Recognition of a DUF5076 domain-containing protein by a minibinder

An exposed β-strand offers backbone hydrogen bonds that almost any sequence could satisfy, so selective recognition depends on the side chains around it. In this target, a DUF5076 domain-containing protein from Alphaproteobacteria, such a strand lay near a helix and an extended loop, presenting a mixture of nonpolar and charged groups to a 70-residue minibinder.

Target sequence: MATFDALHVPPTALEHGGVEVLRAAIVEGGLHVSLRRAFDDPQAWGMLIADVARHAARIFAKETKLTEDEALERIRAMFDAEMDAPTDPGTTSAIS

Starting binder sequence: VEEYLRISRAFGTAEIRESPDGKRVTFAAEAGTPALAERFRELFEERIAELRAKEPDVEYSIEIEVRPPQ

Predicted starting complex, target first:
């Protein structure tokens, strides 16, 4: 039986309820993502993505020799490169 | 009405390794496709070019392995 090593649900979501908008997992070396459109305007996705990037950089600074700025720069460099010319554009499919 | 969208892509990881004396630095990556491996190489080469200008006595190398997903 396969095991999914899930992150904890945020305590405030357990207490008050909420809507999960993004779940990402690495499965057999591939990135698999489930998401909702979730918002009326796509700017909200920009805010979410930037916040994740900055906090990921902060975690790298706590756990490695990288500074937060160095980590963020490397995150941004890959993000920009993939946005400009995706190496794997893939497909997006609705779930019925 | 909720819409669930599912995206899957090949992925990769990277790290920087430094020798104990700091004179050799390796940029390493494991990439799921050749295209992604070339993306890692492009970014590593750009970074190394910047570092060589500032630390010319350090030897930089790149090690990239392509590991296709199952």
């Amino acid at each position: 039986m396969a095991t999914f090593d899930a992150l904890h649900v945020p305590p405030t979501a357990l207490e008050h309820g909420g809507v999960e908008v993004l779940r990402a997992a690495i499965v057999e070396g591939g990135l698999h993502v489930s998401l909702r459109r979730a918002f009326d305007d796509p700017q909200a996705w920009g805010m979410l993505i930037a916040d994740v990037a900055r906090h990921a950089a902060r975690i790298f600074a706590k756990e490695t020799k990288l500074t937060e700025d160095e980590a963020l720069e490397r995150i941004r460099a890959m993000f920009d490169a993939e946005m400009d010319a995706p190496t794997d554009p893939g497909t997006t499919s609705a779930i019925s | 009405v909720e819409e669930y969208l599912r995206i899957s892509r090949a992925f990769g990881t990277a790290e920087i390794r430094e020798s104990p004396d700091g004179k050799r630095v390796t940029f390493a990556a494991e990439a799921g496709t050749p295209a992604l491996a070339e993306r890692f190489r492009e970014l590593f080469e750009e970074r190394i070019a910047e570092l060589r200008a500032k630390e010319p006595d350090v030897e930089y190398s790149i090690e990239i392995e392509v590991r296709p997903p199952q």

All structures and binding effects here were computed, and are best read as plausible estimates rather than measurements.

At the start, the binder's first strand paired with target residues Leu31, Val33 and Leu35 on one side and Ser93 on the other. Its first helix lay against the target's Ala77, Met78 and Ala81.

1. Leu5Tyr and Ile7Tyr, in the binder's first strand, gave a design predicted to bind more tightly. Both positions kept their backbone hydrogen bonds. Tyr5 lay against target Thr92 and Ala94, as leucine had, while Tyr7 added side-chain contact with target Val33 to that with Leu35. The broad rings may have covered this surface better, although their contributions were not separated. Both mutations were carried forward.

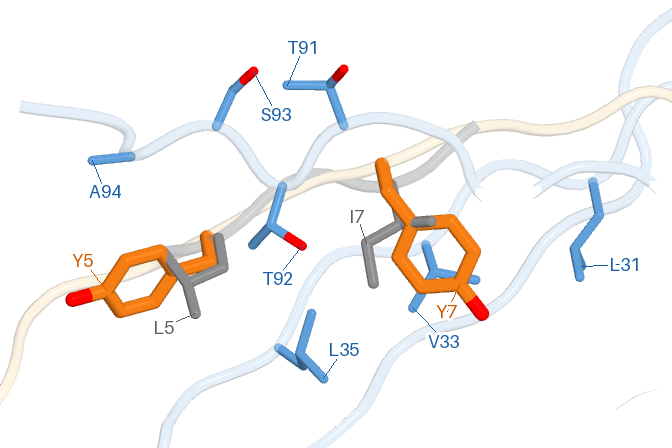
Leu5Tyr and Ile7Tyr, with old side chains gray, new ones orange, and target residues including Val33, Leu35, Thr92 and Ala94 blue. Here and below, any dashes link polar atoms that lie close in one sampled model; only those that persist from model to model count as bonds in the text.

2. With Tyr5Ile and Tyr7Ile, predicted binding was far weaker than for the best design so far. Strand pairing survived, but position 5 lost target Ala94 and the side chain at 7 lost target Val33. Isoleucine suits β-strands, yet apparently lacked the reach needed here.

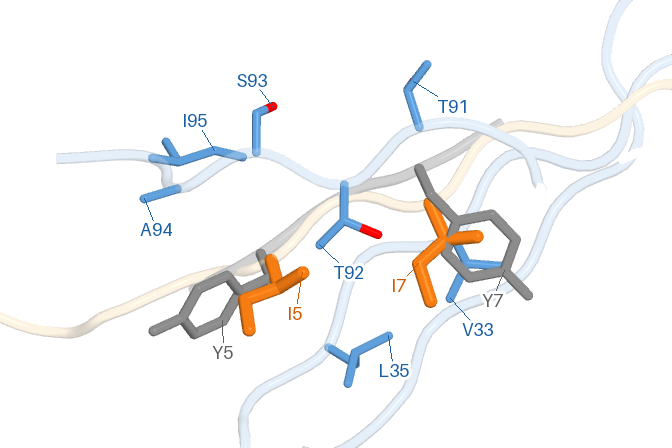
Tyr5Ile and Tyr7Ile beside target Val33, Leu35, Thr92 and Ala94.

3. The design carrying Arg9Ser and Arg39Met was predicted to bind much more weakly. Both arginines, one in the strand and one in the helix, had formed salt bridges with target Glu82. Arg9 had also hydrogen-bonded to target Thr87, and Arg39 to the target backbone at Ala81 and Ala85. Methionine still fitted against the target, but these polar interactions vanished, which probably explained the loss.

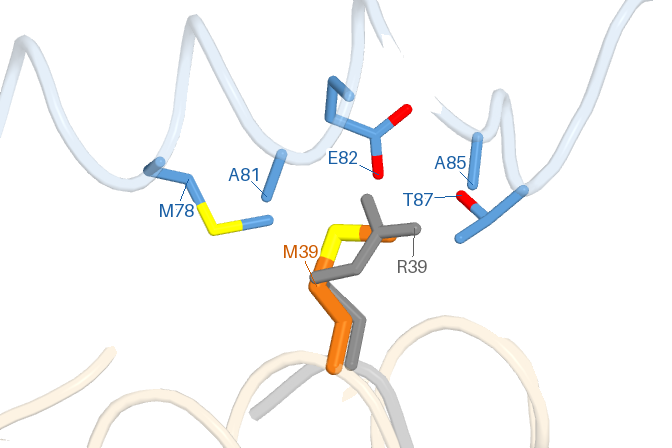
Arg39Met among target Met78, Ala81, Glu82, Ala85 and Thr87.

4. Combining Tyr7Ile with Arg47Glu weakened predicted binding. Ile7 only grazed the target, losing the backbone bond to its Val33 and the contact with its Leu35. In the binder helix, Glu47 formed a salt bridge with target Arg74, where arginine had made no lasting contact. The new ion pair seemingly could not offset the disturbed strand.

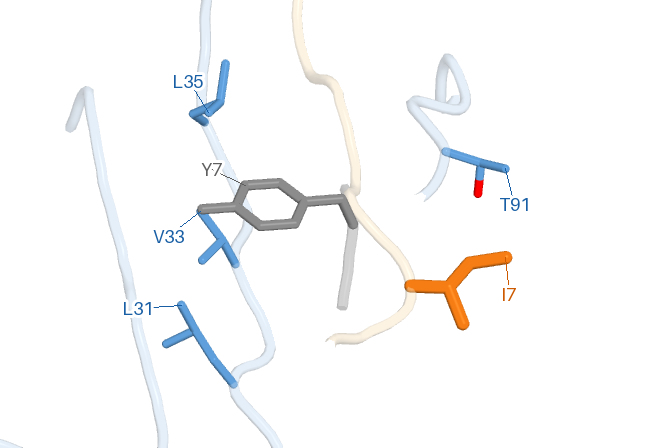
Tyr7Ile near target Leu31, Val33, Leu35 and Thr91.

5. Arg9His together with Arg39Ser led to far weaker predicted binding. The binder could not be placed reliably, so its new contacts were unknown. Neither replacement has arginine's length or dependable positive charge, suggesting that target Glu82 was left without its partners.

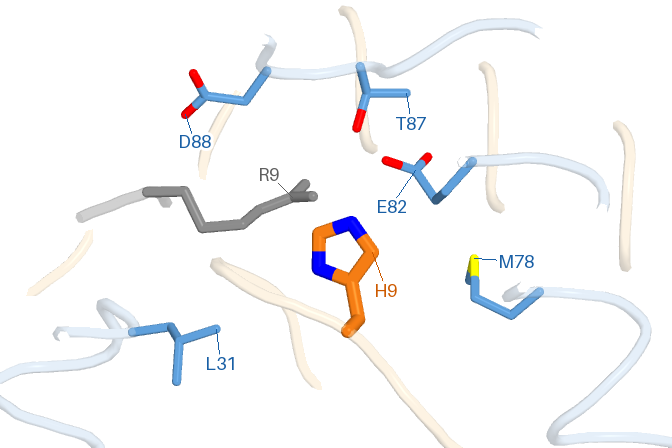
Arg9His, laid onto the earlier design's pose, near target Leu31, Glu82, Thr87 and Asp88.

6. A design with Tyr5Ile and Arg6Glu was predicted to bind more weakly. Glu6 preserved arginine's backbone bond to target Ser93 and its contact with target Ile95, whereas Ile5 again fell short of target Ala94. The contacts pointed toward position 5, although the charge reversal could also have contributed.

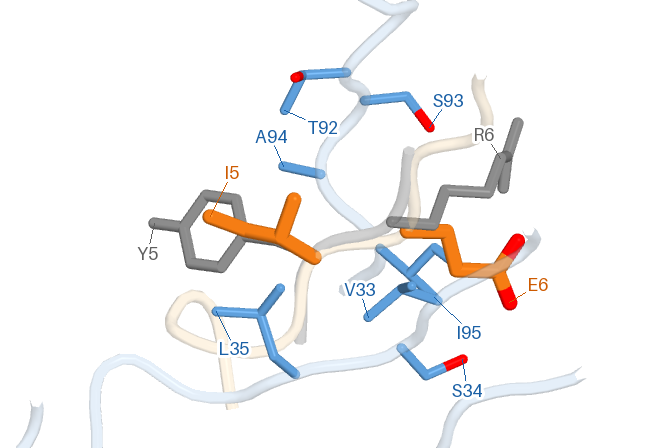
Tyr5Ile and Arg6Glu alongside target Leu35, Thr92, Ser93, Ala94 and Ile95.

7. Val1Gln and Pro69Asn, at opposite ends of the binder, tightened predicted binding. Position 1 made no persistent contact before or after. Pro69 had merely brushed target Glu28, but Asn69 settled against target Gly29 and Gly30 and hydrogen-bonded to the Gly29 backbone, while binder Phe11 gave up its own bond there. Glycine leaves its backbone accessible, which plausibly suited the small amide. This became the best design so far.

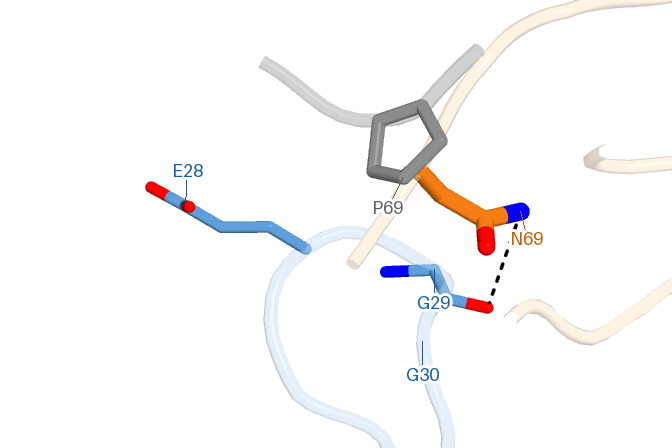
Pro69Asn at target Glu28, Gly29 and Gly30.

8. Introducing Arg9Asp and Phe44Arg made predicted binding far weaker, and no dependable bound arrangement emerged. Aspartate would have brought negative charge toward target Glu82 and Asp88. Arginine at helix position 44 would have put positive charge near target Arg74, which phenylalanine had lightly touched. Either repulsion could have mattered.

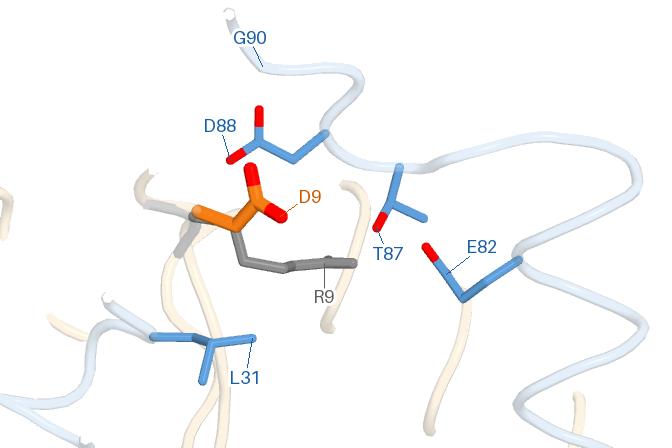
Arg9Asp with target Leu31, Glu82, Thr87 and Asp88.

9. Arg47Glu alone left predicted binding about the same and was not kept. A helix position that had been uninvolved again gained a salt bridge to target Arg74. Surface ion pairs often barely repay the cost of shedding water, which may have been the case here.

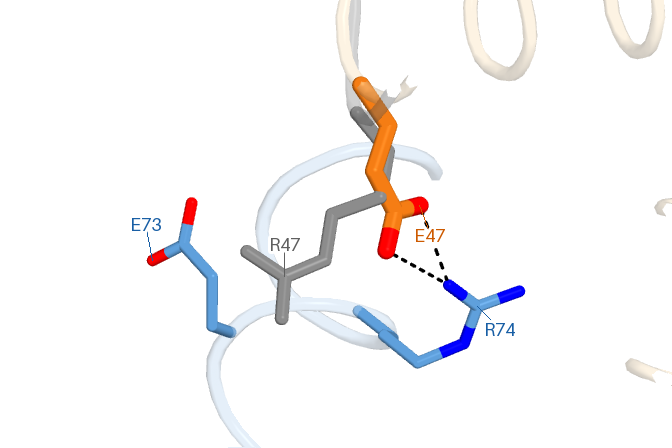
Arg47Glu opposite target Glu73 and Arg74.

10. The pairing of Arg9Leu and Arg39Tyr was predicted to bind far more weakly. The complex was too uncertain for contacts to be assigned. Bulky neutral side chains apparently could not stand in for the charged, hydrogen-bonding arginines around target Glu82.

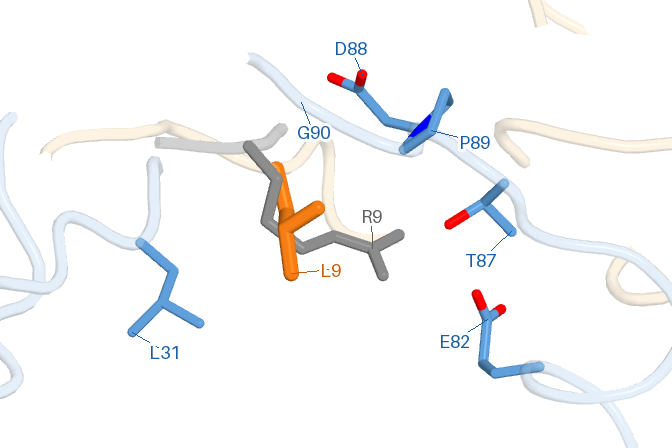
Arg9Leu near target Leu31, Glu82, Thr87 and Asp88.

11. After Ser8Asp and Ala10Met, the binder was predicted to bind more weakly. Strand position 8 still met target His32, and loop position 10 kept its backbone bond to target Asp88. Elsewhere, binder Ala35 lost target Thr87, and binder Asn69 lost its bond to target Gly29 and contact with Gly30, although binder Phe11 regained its Gly29 bond. The cost may therefore have been indirect.

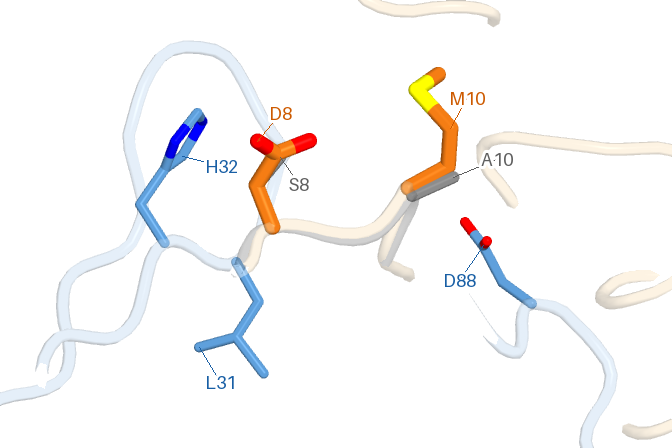
Ser8Asp and Ala10Met beside target Leu31, His32 and Asp88.

12. The single mutation Glu2Thr, in the binder's N-terminal loop, greatly weakened predicted binding. Glutamate had only skimmed target Arg36, Arg37 and Ala38, and threonine's contacts were equally faint, so they did not explain the result. Loss of longer-range attraction to those arginines was one possibility.

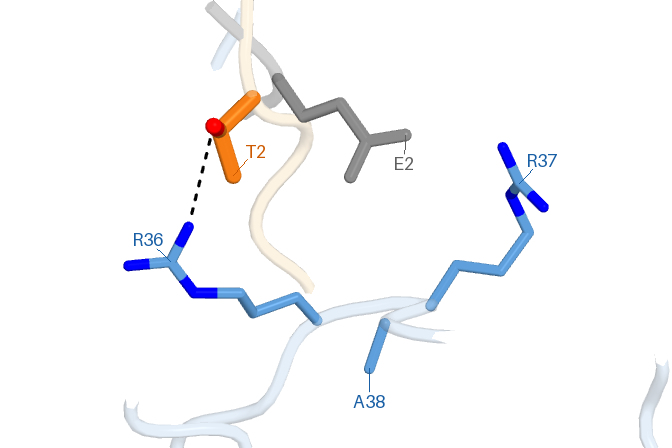
Glu2Thr near target Arg36, Arg37 and Ala38.

13. Made on its own, Tyr7Ile yielded a design predicted to bind much more weakly. Isoleucine retained the backbone bond and contact with target Leu35, but no longer rested against target Val33. New hydrogen bonds between binder Ser8 and target Thr91 did not compensate. This isolated the value of Tyr7, probably its ability to span both nonpolar side chains.

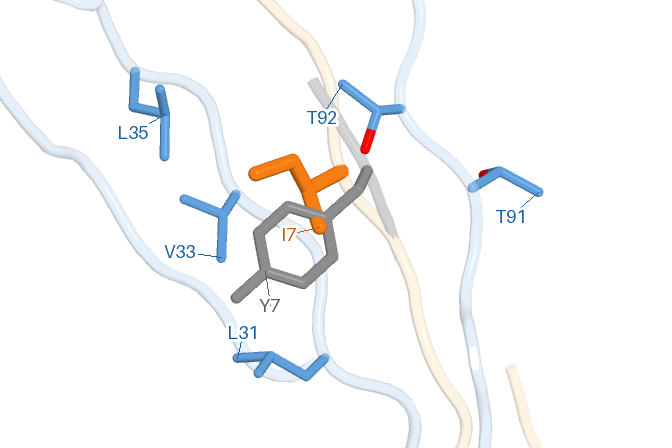
Tyr7Ile with target Val33, Leu35, Thr91 and Thr92.

14. Tyr4Gln, just before the binder's first strand, was predicted to give tighter binding. Glutamine lost tyrosine's hydrogen bond to target Arg36, but stayed against that residue and kept the backbone pairing with target Ile95. Meanwhile, binder Glu2 gained contact with target Arg36 and a hydrogen bond to the target backbone at Ala38. The slimmer side chain may have let the loop approach more closely. The mutation was retained.

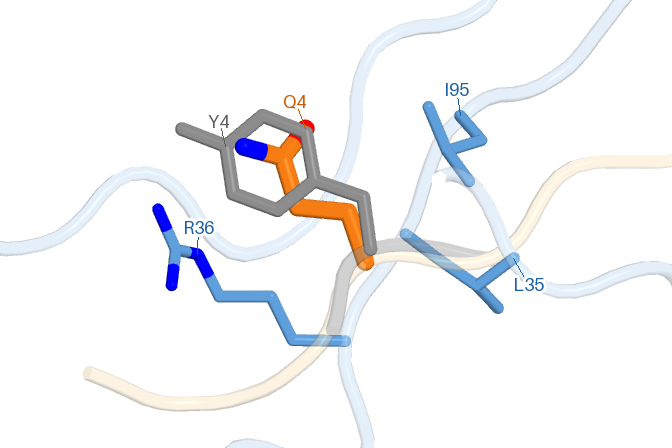
Tyr4Gln beside target Leu35, Arg36 and Ile95.

15. Gln4Asp with Ala10Pro produced essentially no change in predicted binding. Asp4 formed a salt bridge with target Arg36, but binder Glu2 lost its contact there. Proline, having no backbone NH, gave up the bond to target Asp88. Gains and losses may have cancelled, and neither mutation was kept.

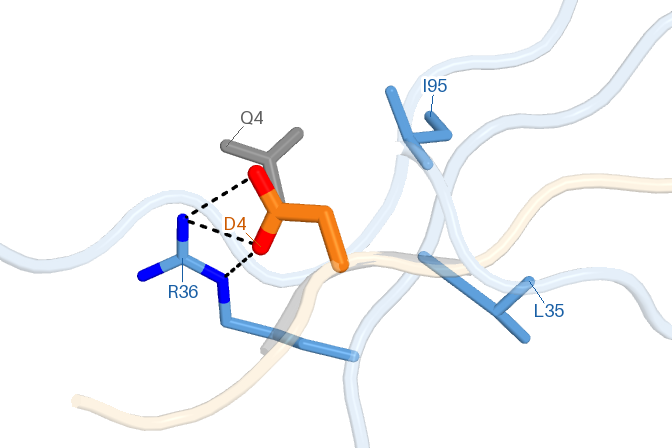
Gln4Asp next to target Leu35, Arg36 and Ile95.

16. Phe11Met and Glu50Arg gave weaker predicted binding than the best design so far. In the binder loop, Met11 still met target Gly30 and Leu31 but missed Ile26, which the ring had covered. In the helix, Arg50 removed a close approach of like charges at target Glu73 without gaining a stable partner. Lost nonpolar contact was the likelier cause, though neither mutation was tested alone.

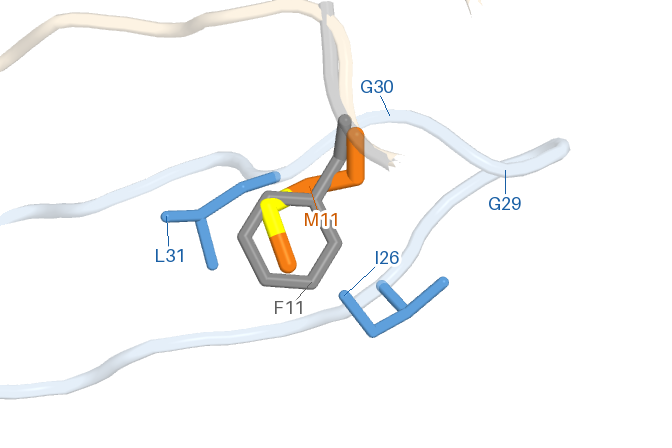
Phe11Met among target Ile26, Gly29, Gly30 and Leu31.

17. With Gln1Trp and Tyr5Ser, the design was predicted to bind far more weakly. Tryptophan, like glutamine, scarcely reached target Arg36. Ser5 kept its backbone bond to target Leu35 but lost the ring's contacts with target Thr92, Ser93 and Ala94, and binder Glu2 slipped from target Arg36. Backbone pairing alone seemed insufficient at position 5.

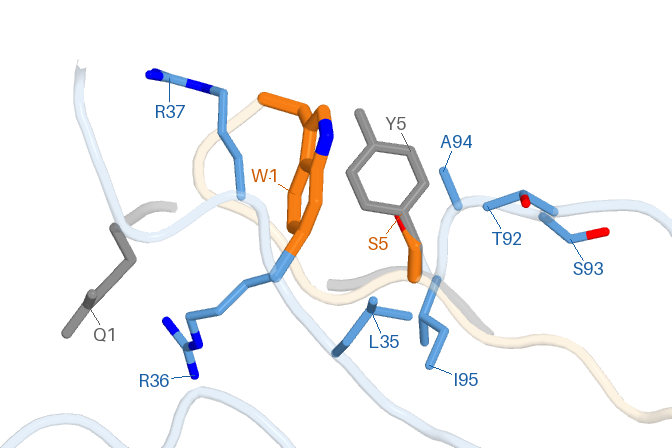
Tyr5Ser and Gln1Trp with target Leu35, Arg36, Thr92, Ser93 and Ala94.

The best design overall was design 14, which carried Val1Gln, Tyr4Gln, Leu5Tyr, Ile7Tyr and Pro69Asn. It was predicted to bind far more tightly than the starting binder, through a confidently modelled interface.

Final binder sequence: QEEQYRYSRAFGTAEIRESPDGKRVTFAAEAGTPALAERFRELFEERIAELRAKEPDVEYSIEIEVRPNQ

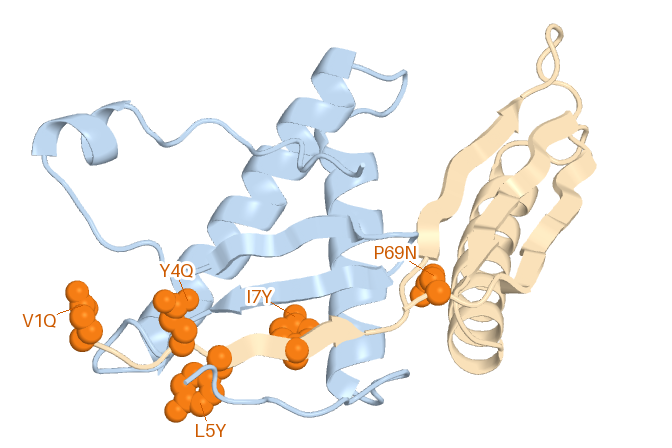
The final complex, with the target pale blue, the binder pale orange and the side chains that differ from the start as orange spheres.

The predictions favored a paired binder strand bearing large aromatic side chains: Tyr7 over target Val33 and Leu35 and, on the evidence of double mutations, Tyr5 along target Thr92 to Ala94. They favored binder Arg9 and Arg39 at target Glu82, although neither was changed alone, and probably Phe11 against target Ile26. Near the binder's ends, they preferred glutamate at 2 and glutamine over tyrosine at 4, both beside target Arg36, and probably a small amide at 69 against the target's glycines. An added salt bridge to target Arg74 brought no evident benefit. The changes to avoid were smaller side chains at 5, 7 or 11, threonine at 2, and neutral or acidic replacements for the arginines facing target Glu82.